Interviewer: The starting design is a 78-residue minibinder against the small subunit of nitrite reductase (NADH) from Actinomycetes.

The target sequence is: MHTAEIQLAHQGAWHTVCRYGDLLPGRGVAVLLDGEQIALFRDRAGGLYAVQNYDPFSDAYVLSRGITGSRGEVPVVFSPMYKQAFDLRTGSCLDEETAPDGTPARLLVWPVRVAPPAAR

The starting design is: MRPSFIINVTVEKVGIYDSVYGEMEVFSDGSFEIKLIVAFRKGKKYDFDELSLEDKKEVLKAAMKEMINILEEYLSMR

The predicted pose of the binder on its target:
């Protein structure tokens, strides 16, 4: 399990970005894929999430270092500066509809998986 | 219903354990509760009540120190 590969979907293909053992529950890891900084998270139940590392409220690439937790059943990461909670599944901000630049307060998200076992 | 949320913490390299994971519920009135503390060693999970007394002390101290740090960070946010 710890050596299993974590993959992100991008441009119609799956890309290995780290190993499962690199992710601790409740701690983010930043990875780079095709010029995008992506924050990866694992929850205690083994759920995997990938969101942009850029925090539009802080104007900085910091979400992998954000405080993580949940609101009810919703896994979240908090903006480091302003307490906005982002739903890790959808990227939506739970507290505000609009980012400071006037765009919707929503993170880019990527499909993420544990790589399937190799063929026997 | 009292509004609340969960904060997760992880501390690496606590005694013989590779990591310690904790959950703290934070309530709108400023109170909080420790909901869970678990330790991991070589991929195996150890619930808090499974630990020796000496390991409980070490693990709890590390988890609570990090919970305090995270809570202070949260309270400093706008």
């Amino acid at each position: 399990m710890h050596t299993a590969e974590i993959q992100l979907a991008h441009q119609g293909a799956w890309h290995t970005v780290c190993r499962y053992g690199d992710l601790l529950p409740g701690r983010g890891v930043a990875v780079l894929l095709d010029g995008e900084q992506i924050a990866l998270f694992r929850d205690r139940a083994g759920g995997l999430y990938a969101v942009q590392n850029y925090d539009p409220f802080s104007d900085a690439y910091v979400l992998s270092r954000g405080i993580t937790g949940s609101r009810g059943e919703v896994p979240v990461v908090f903006s480091p500066m302003y307490k906005q909670a982002f739903d890790l599944r959808t990227g939506s901000c739970l507290d505000e509809e609009t980012a400071p630049d006037g765009t919707p307060a929503r993170l880019l998200v990527w499909p993420v998986r544990v790589a399937p076992p190799a063929a026997r | 219903m009292r509004p609340s949320f969960i904060i997760n913490v992880t501390v690496e390299k606590v005694g013989i354990y590779d990591s310690v994971y904790g959950e703290m519920e934070v309530f709108s009135d400023g109170s909080f509760e420790i909901k869970l503390i678990v330790a991991f060693r070589k991929g195996k999970k150890y619930d808090f009540d499974e630990l020796s007394l000496e390991d409980k002390k070490e693990v709890l101290k590390a988890a609570m120190k990090e919970m305090i740090n995270i809570l202070e960070e949260y309270l400093s946010m706008r």

How does it sit?

Designer: Every structure and every verdict on binding here comes from computation, with nothing measured. The binder's first strand pairs with the target's backbone at Thr68 and Ser70, then reaches a target loop spanning Leu24 to Arg27. Its second and third strands meet target Arg44, while its helix and tail cover the area around target Ile67 and Phe78.

Interviewer: Each round is compared with the best design so far, the parent. The first combines I7L, T10S and Y74Q. What do the old residues touch?

Designer: Binder Ile7 rests on target Ile67, Thr10 touches target Leu24 and hydrogen-bonds with Pro25 and Arg27, and Tyr74 meets target Phe78 and Lys83. The variant ranks lower. It has no reliable pose, and the three swaps can't be judged separately here.

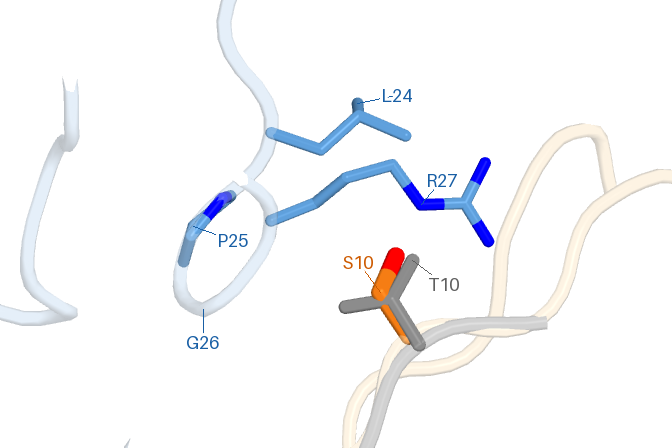
T10S is shown on the parent's pose, with the old side chain gray, the new one orange, and target Leu24 to Arg27 blue. These views use one predicted model apiece and draw its polar contacts as dashes; a bond that most other predictions lack is treated as absent in the text.

Interviewer: What about Y21Q, on the second strand?

Designer: Binder Tyr21 lies against target Pro25 and Arg44. Glutamine ranks lower, and its placement is uncertain. An aromatic ring probably offers the proline and arginine a flat surface that a flexible amide can't replace.

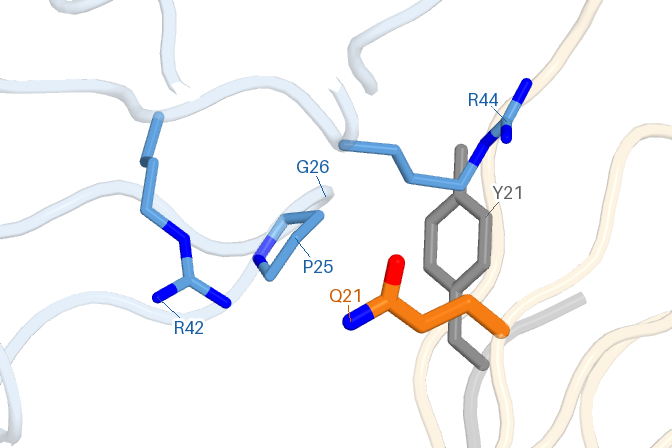
Y21Q is shown with target Pro25, Gly26, Arg42 and Arg44.

Interviewer: And I6R, on the first strand?

Designer: Binder Ile6 makes a backbone hydrogen bond with target Ser70. This swap ranks below the parent, with no dependable pose to inspect. Arginine has the same backbone groups, so the pairing may depend on support from a nonpolar, strand-favoring side chain.

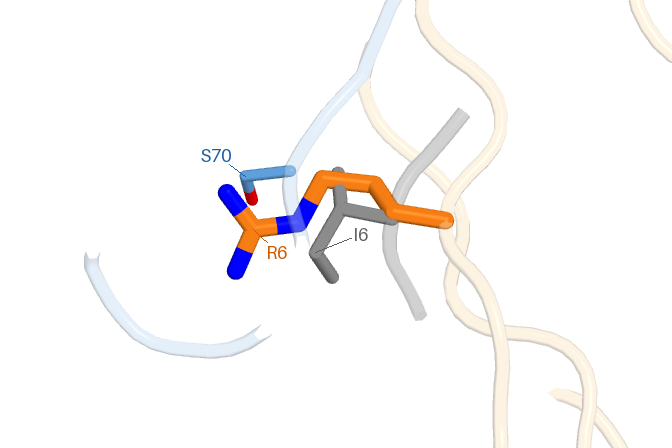
I6R is overlaid on the parent's pose beside target Ser70.

Interviewer: What does E73F do in the helix?

Designer: Binder Glu73 leans on target Ile67. The ranking hardly moves, so the parent stays. Phenylalanine only grazes target Pro80. Binder Tyr21 and Phe40 gain contacts while Met77 loses some, and those shifts may offset each other.

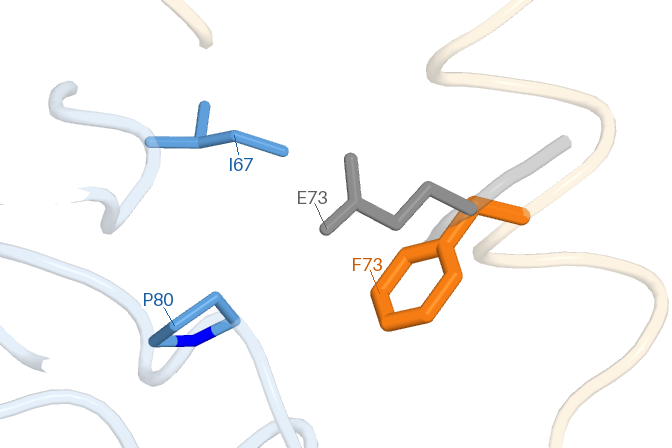
E73F appears with target Ile67 and Pro80.

Interviewer: How does F5D fare?

Designer: Binder Phe5, early in the first strand, sits against target Phe78. Aspartate ranks far higher, and this variant becomes the parent. It still touches Phe78 and adds a salt bridge to target Arg71, which likely explains much of the gain. Among other shifts, binder Ile7 now reaches Phe78 too.

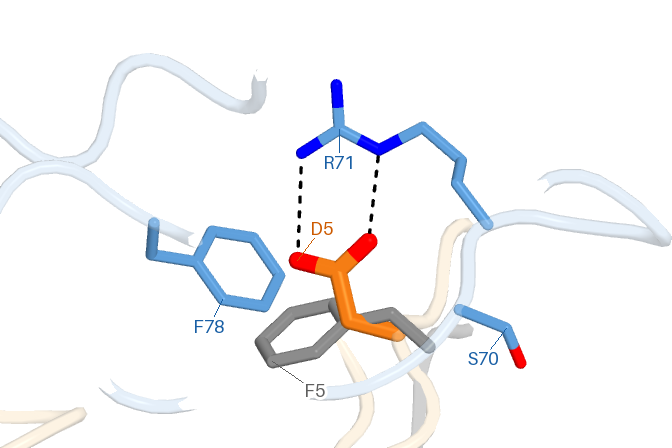
F5D is drawn with target Ser70, Arg71 and Phe78.

Interviewer: With Asp5 in the binder, what about I7L alone?

Designer: Binder Ile7 touches target Ile67 and Phe78. Leucine ranks higher and is carried forward. Its partners are the same, so the contacts don't explain the gain, though branching farther from the backbone may fit this hydrophobic patch better.

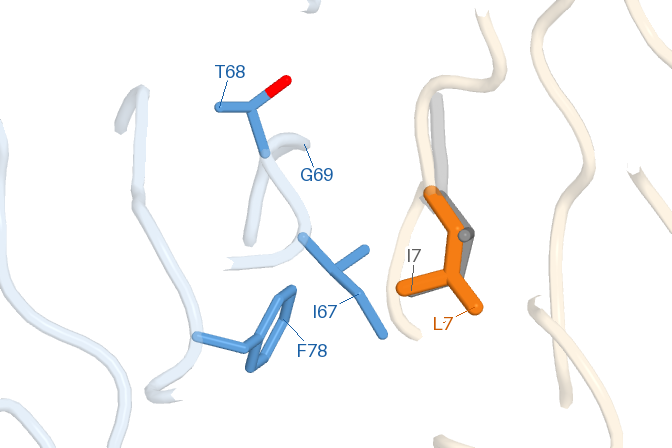
I7L is shown among target Ile67, Thr68, Gly69 and Phe78.

Interviewer: And I6V?

Designer: In this parent, binder Ile6 both bonds to the backbone of target Ser70 and rests against that residue. Valine ranks about level and isn't kept. The hydrogen bond survives while the extra packing goes, suggesting that packing matters little.

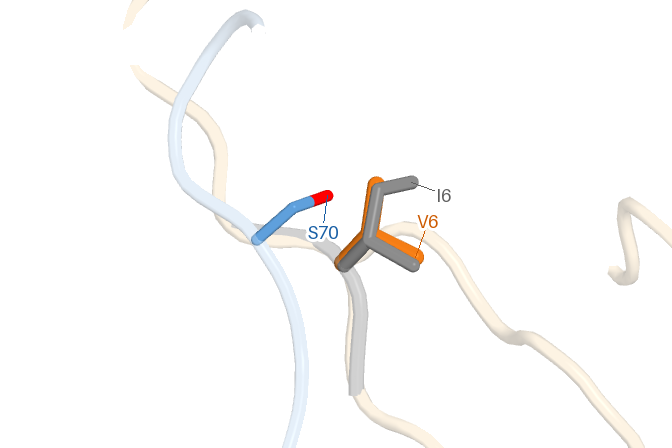
I6V appears beside target Ser70.

Interviewer: Farther along that strand, what happens with E12Q?

Designer: Binder Glu12 touches target Leu24 and forms a salt bridge with target Arg27. The design ranks lower with glutamine, which keeps the Leu24 contact but loses the bridge. Since the two side chains are nearly the same size, the missing charge is the likely cause.

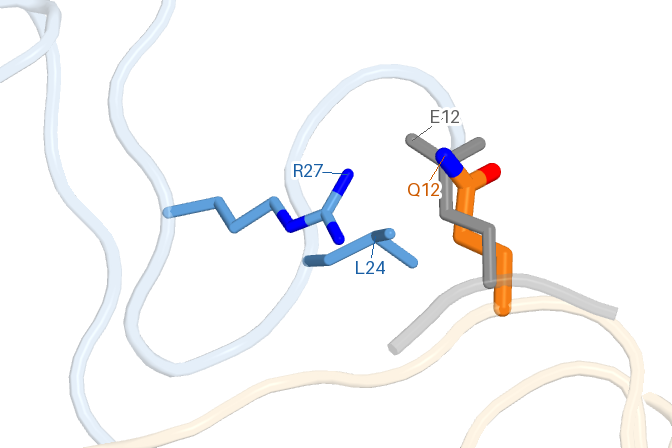
E12Q is drawn with target Leu24 and Arg27.

Interviewer: What about T10S by itself?

Designer: Binder Thr10 contacts target Leu24, hydrogen-bonds to the backbone of target Pro25, and uses its own backbone to bond with target Arg27. The result is roughly a tie, so threonine stays. Serine keeps both bonds and rests against Arg27 instead of Leu24, so the hydroxyl seems more important than the methyl. That leaves Y74Q the main suspect from the first round, although it is never tested alone and the parent has changed.

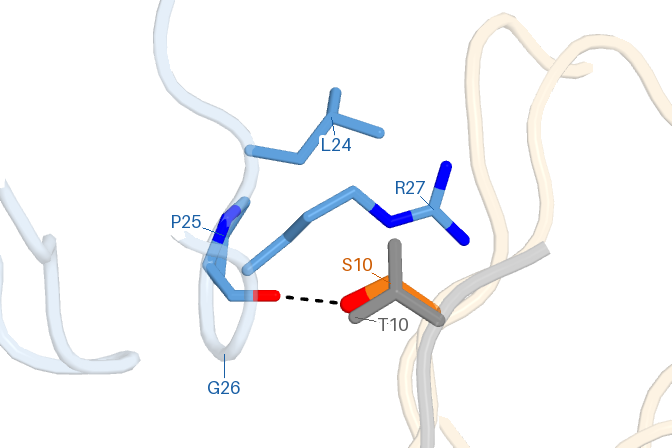
T10S is shown against target Leu24, Pro25, Gly26 and Arg27.

Interviewer: What does L36P do on the third strand?

Designer: Binder Leu36 lies against target Arg44. Proline ranks lower. It makes no lasting contact with the target, and because it lacks a backbone amide hydrogen, it may also disturb the binder's sheet.

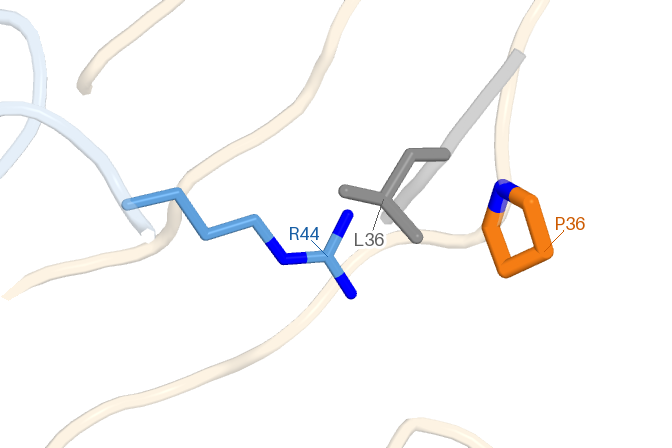
L36P appears with target Arg44.

Interviewer: And V11Q, back on the first strand?

Designer: Binder Val11 only brushes target Arg27. The ranking is essentially unchanged, and the parent stands. Glutamine makes the same faint contact, so this side chain probably contributes little to the interface.

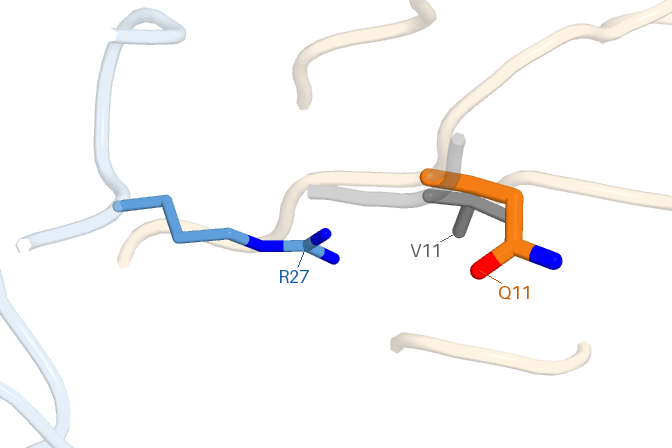
V11Q is drawn near target Arg27.

Interviewer: How does Y21W compare?

Designer: Binder Tyr21 now covers target Pro25, Gly26 and Arg44. Tryptophan comes out lower. It keeps those partners and adds target Asp43, but binder Ser19 loses target Leu24 and binder Phe40 loses Pro25. Taken with the glutamine result, this suggests the site suits a ring of tyrosine's size, with a larger one displacing its neighbors.

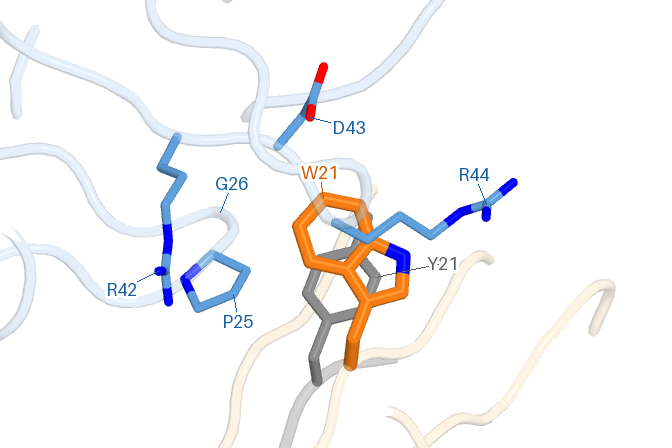
Y21W is shown with target Pro25, Gly26, Arg42, Asp43 and Arg44.

Interviewer: What about E23M on the same strand?

Designer: Binder Glu23 forms a salt bridge with target Arg44. The swap ranks lower. Methionine hardly reaches the arginine and has no charge to pair with it, which probably accounts for the drop.

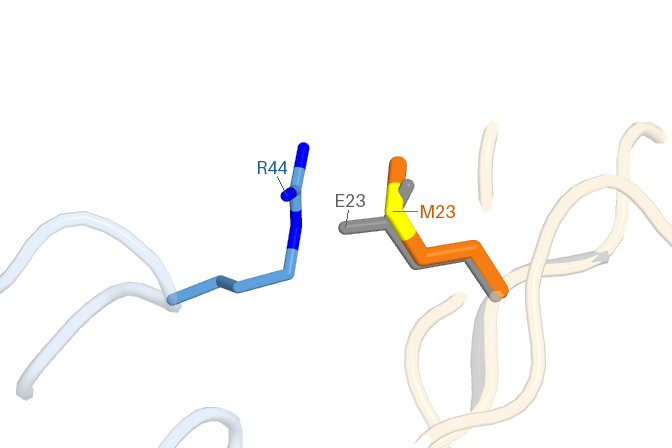
E23M appears beside target Arg44.

Interviewer: And S19Y?

Designer: Binder Ser19, also on the second strand, touches target Leu24. With tyrosine the design ranks higher and takes over as parent. The new side chain spans target Leu24 and Pro25 and hydrogen-bonds to target Arg42. A broad ring with a polar tip seems to suit this spot, even though binder Phe40 gives up its contact with Pro25.

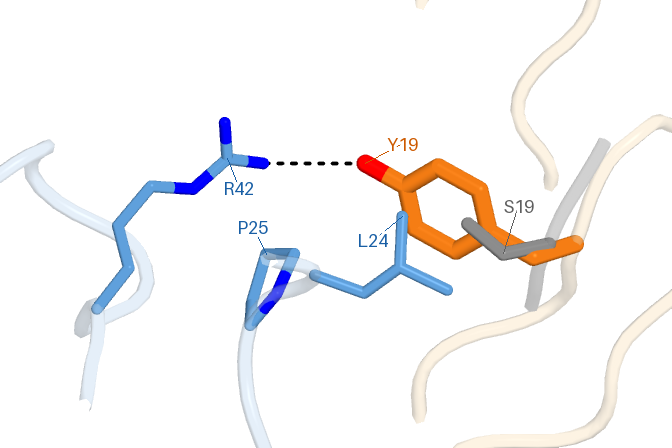
S19Y is drawn with target Leu24, Pro25 and Arg42.

Interviewer: What happens when I6V, E33K and K45E come together?

Designer: Binder Ile6 pairs with and rests against target Ser70, while binder Glu33 on the third strand and Lys45 on the fourth have no stable target contact. The combination ranks higher, and all three swaps are kept. Val6 retains the backbone bond, Lys33 stays out of the interface, and Glu45 forms a salt bridge with target Arg44 as binder Glu23 loses its own. Binder Arg78 also gains a backbone bond to target Met81. The new bridge is a plausible reason, given that I6V alone was neutral earlier, but neither charge swap is isolated.

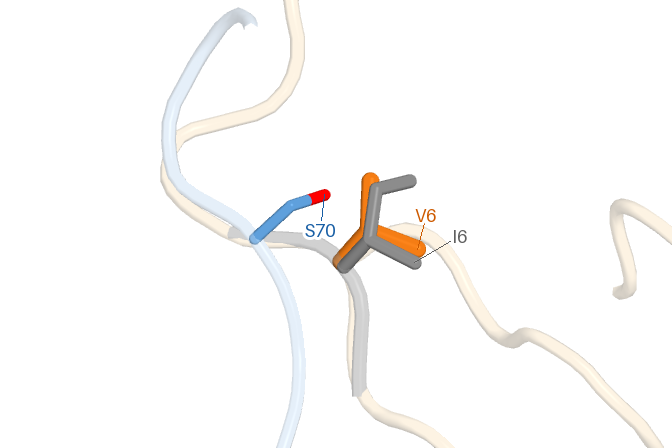
I6V, one of this round's swaps, is shown beside target Ser70.

Interviewer: From there, what does V6T do?

Designer: Binder Val6 holds the backbone bond to target Ser70. Threonine ranks lower. That bond persists and binder Tyr74 gains contact with target Lys83, but binder Met77 loses target Phe78 and binder Arg78 loses its bond to target Met81. Threonine is shaped much like valine, so polarity may be the problem, as it may be for arginine. The local contacts don't settle it.

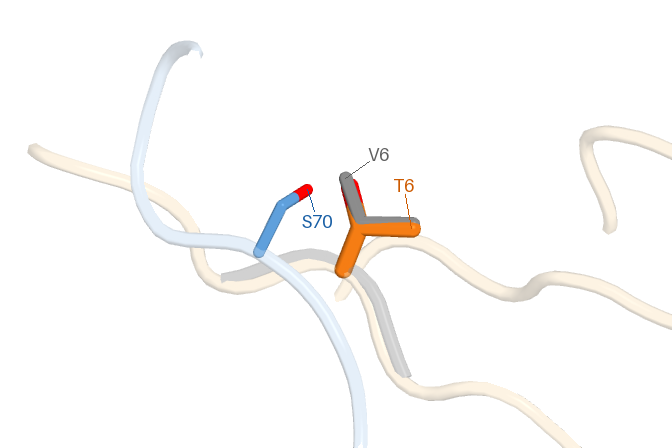
V6T appears next to target Ser70.

Interviewer: Which design ranks highest overall?

Designer: The one carrying F5D, I6V, I7L, S19Y, E33K and K45E. It ranks far higher than the start, and its interface is predicted with confidence.

Its sequence is: MRPSDVLNVTVEKVGIYDYVYGEMEVFSDGSFKIKLIVAFRKGKEYDFDELSLEDKKEVLKAAMKEMINILEEYLSMR

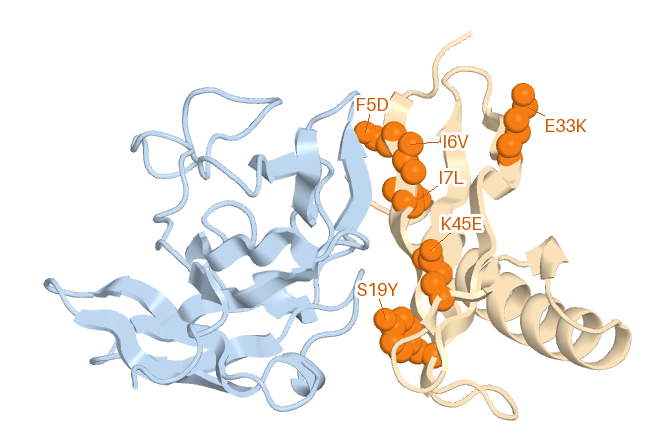
The final complex is shown with the target pale blue, the binder pale orange, and side chains that differ from the start as orange spheres.

Interviewer: So what does this target want from a binder?

Designer: The predictions favor a strand paired with target Ser70 and Thr68 through binder position 6 and Asn8, with acidic side chains facing the target's arginines. Binder Asp5 meets target Arg71, Glu12 meets target Arg27, and Glu23 or Glu45 meets target Arg44.

They also favor binder Leu7 on the target's Ile67 and Phe78 patch, which binder Ile70, Tyr74 and Met77 help cover. Tyrosines suit binder positions 19 and 21 around target Pro25, isoleucine or valine suits position 6, and either threonine or serine serves at 10. Positions 11 and 73 tolerate the one swap tried at each.

They disfavor neutralizing the acids that hold salt bridges, placing arginine or threonine at binder position 6, replacing Tyr21 with glutamine or the bulkier tryptophan, and putting proline in place of Leu36.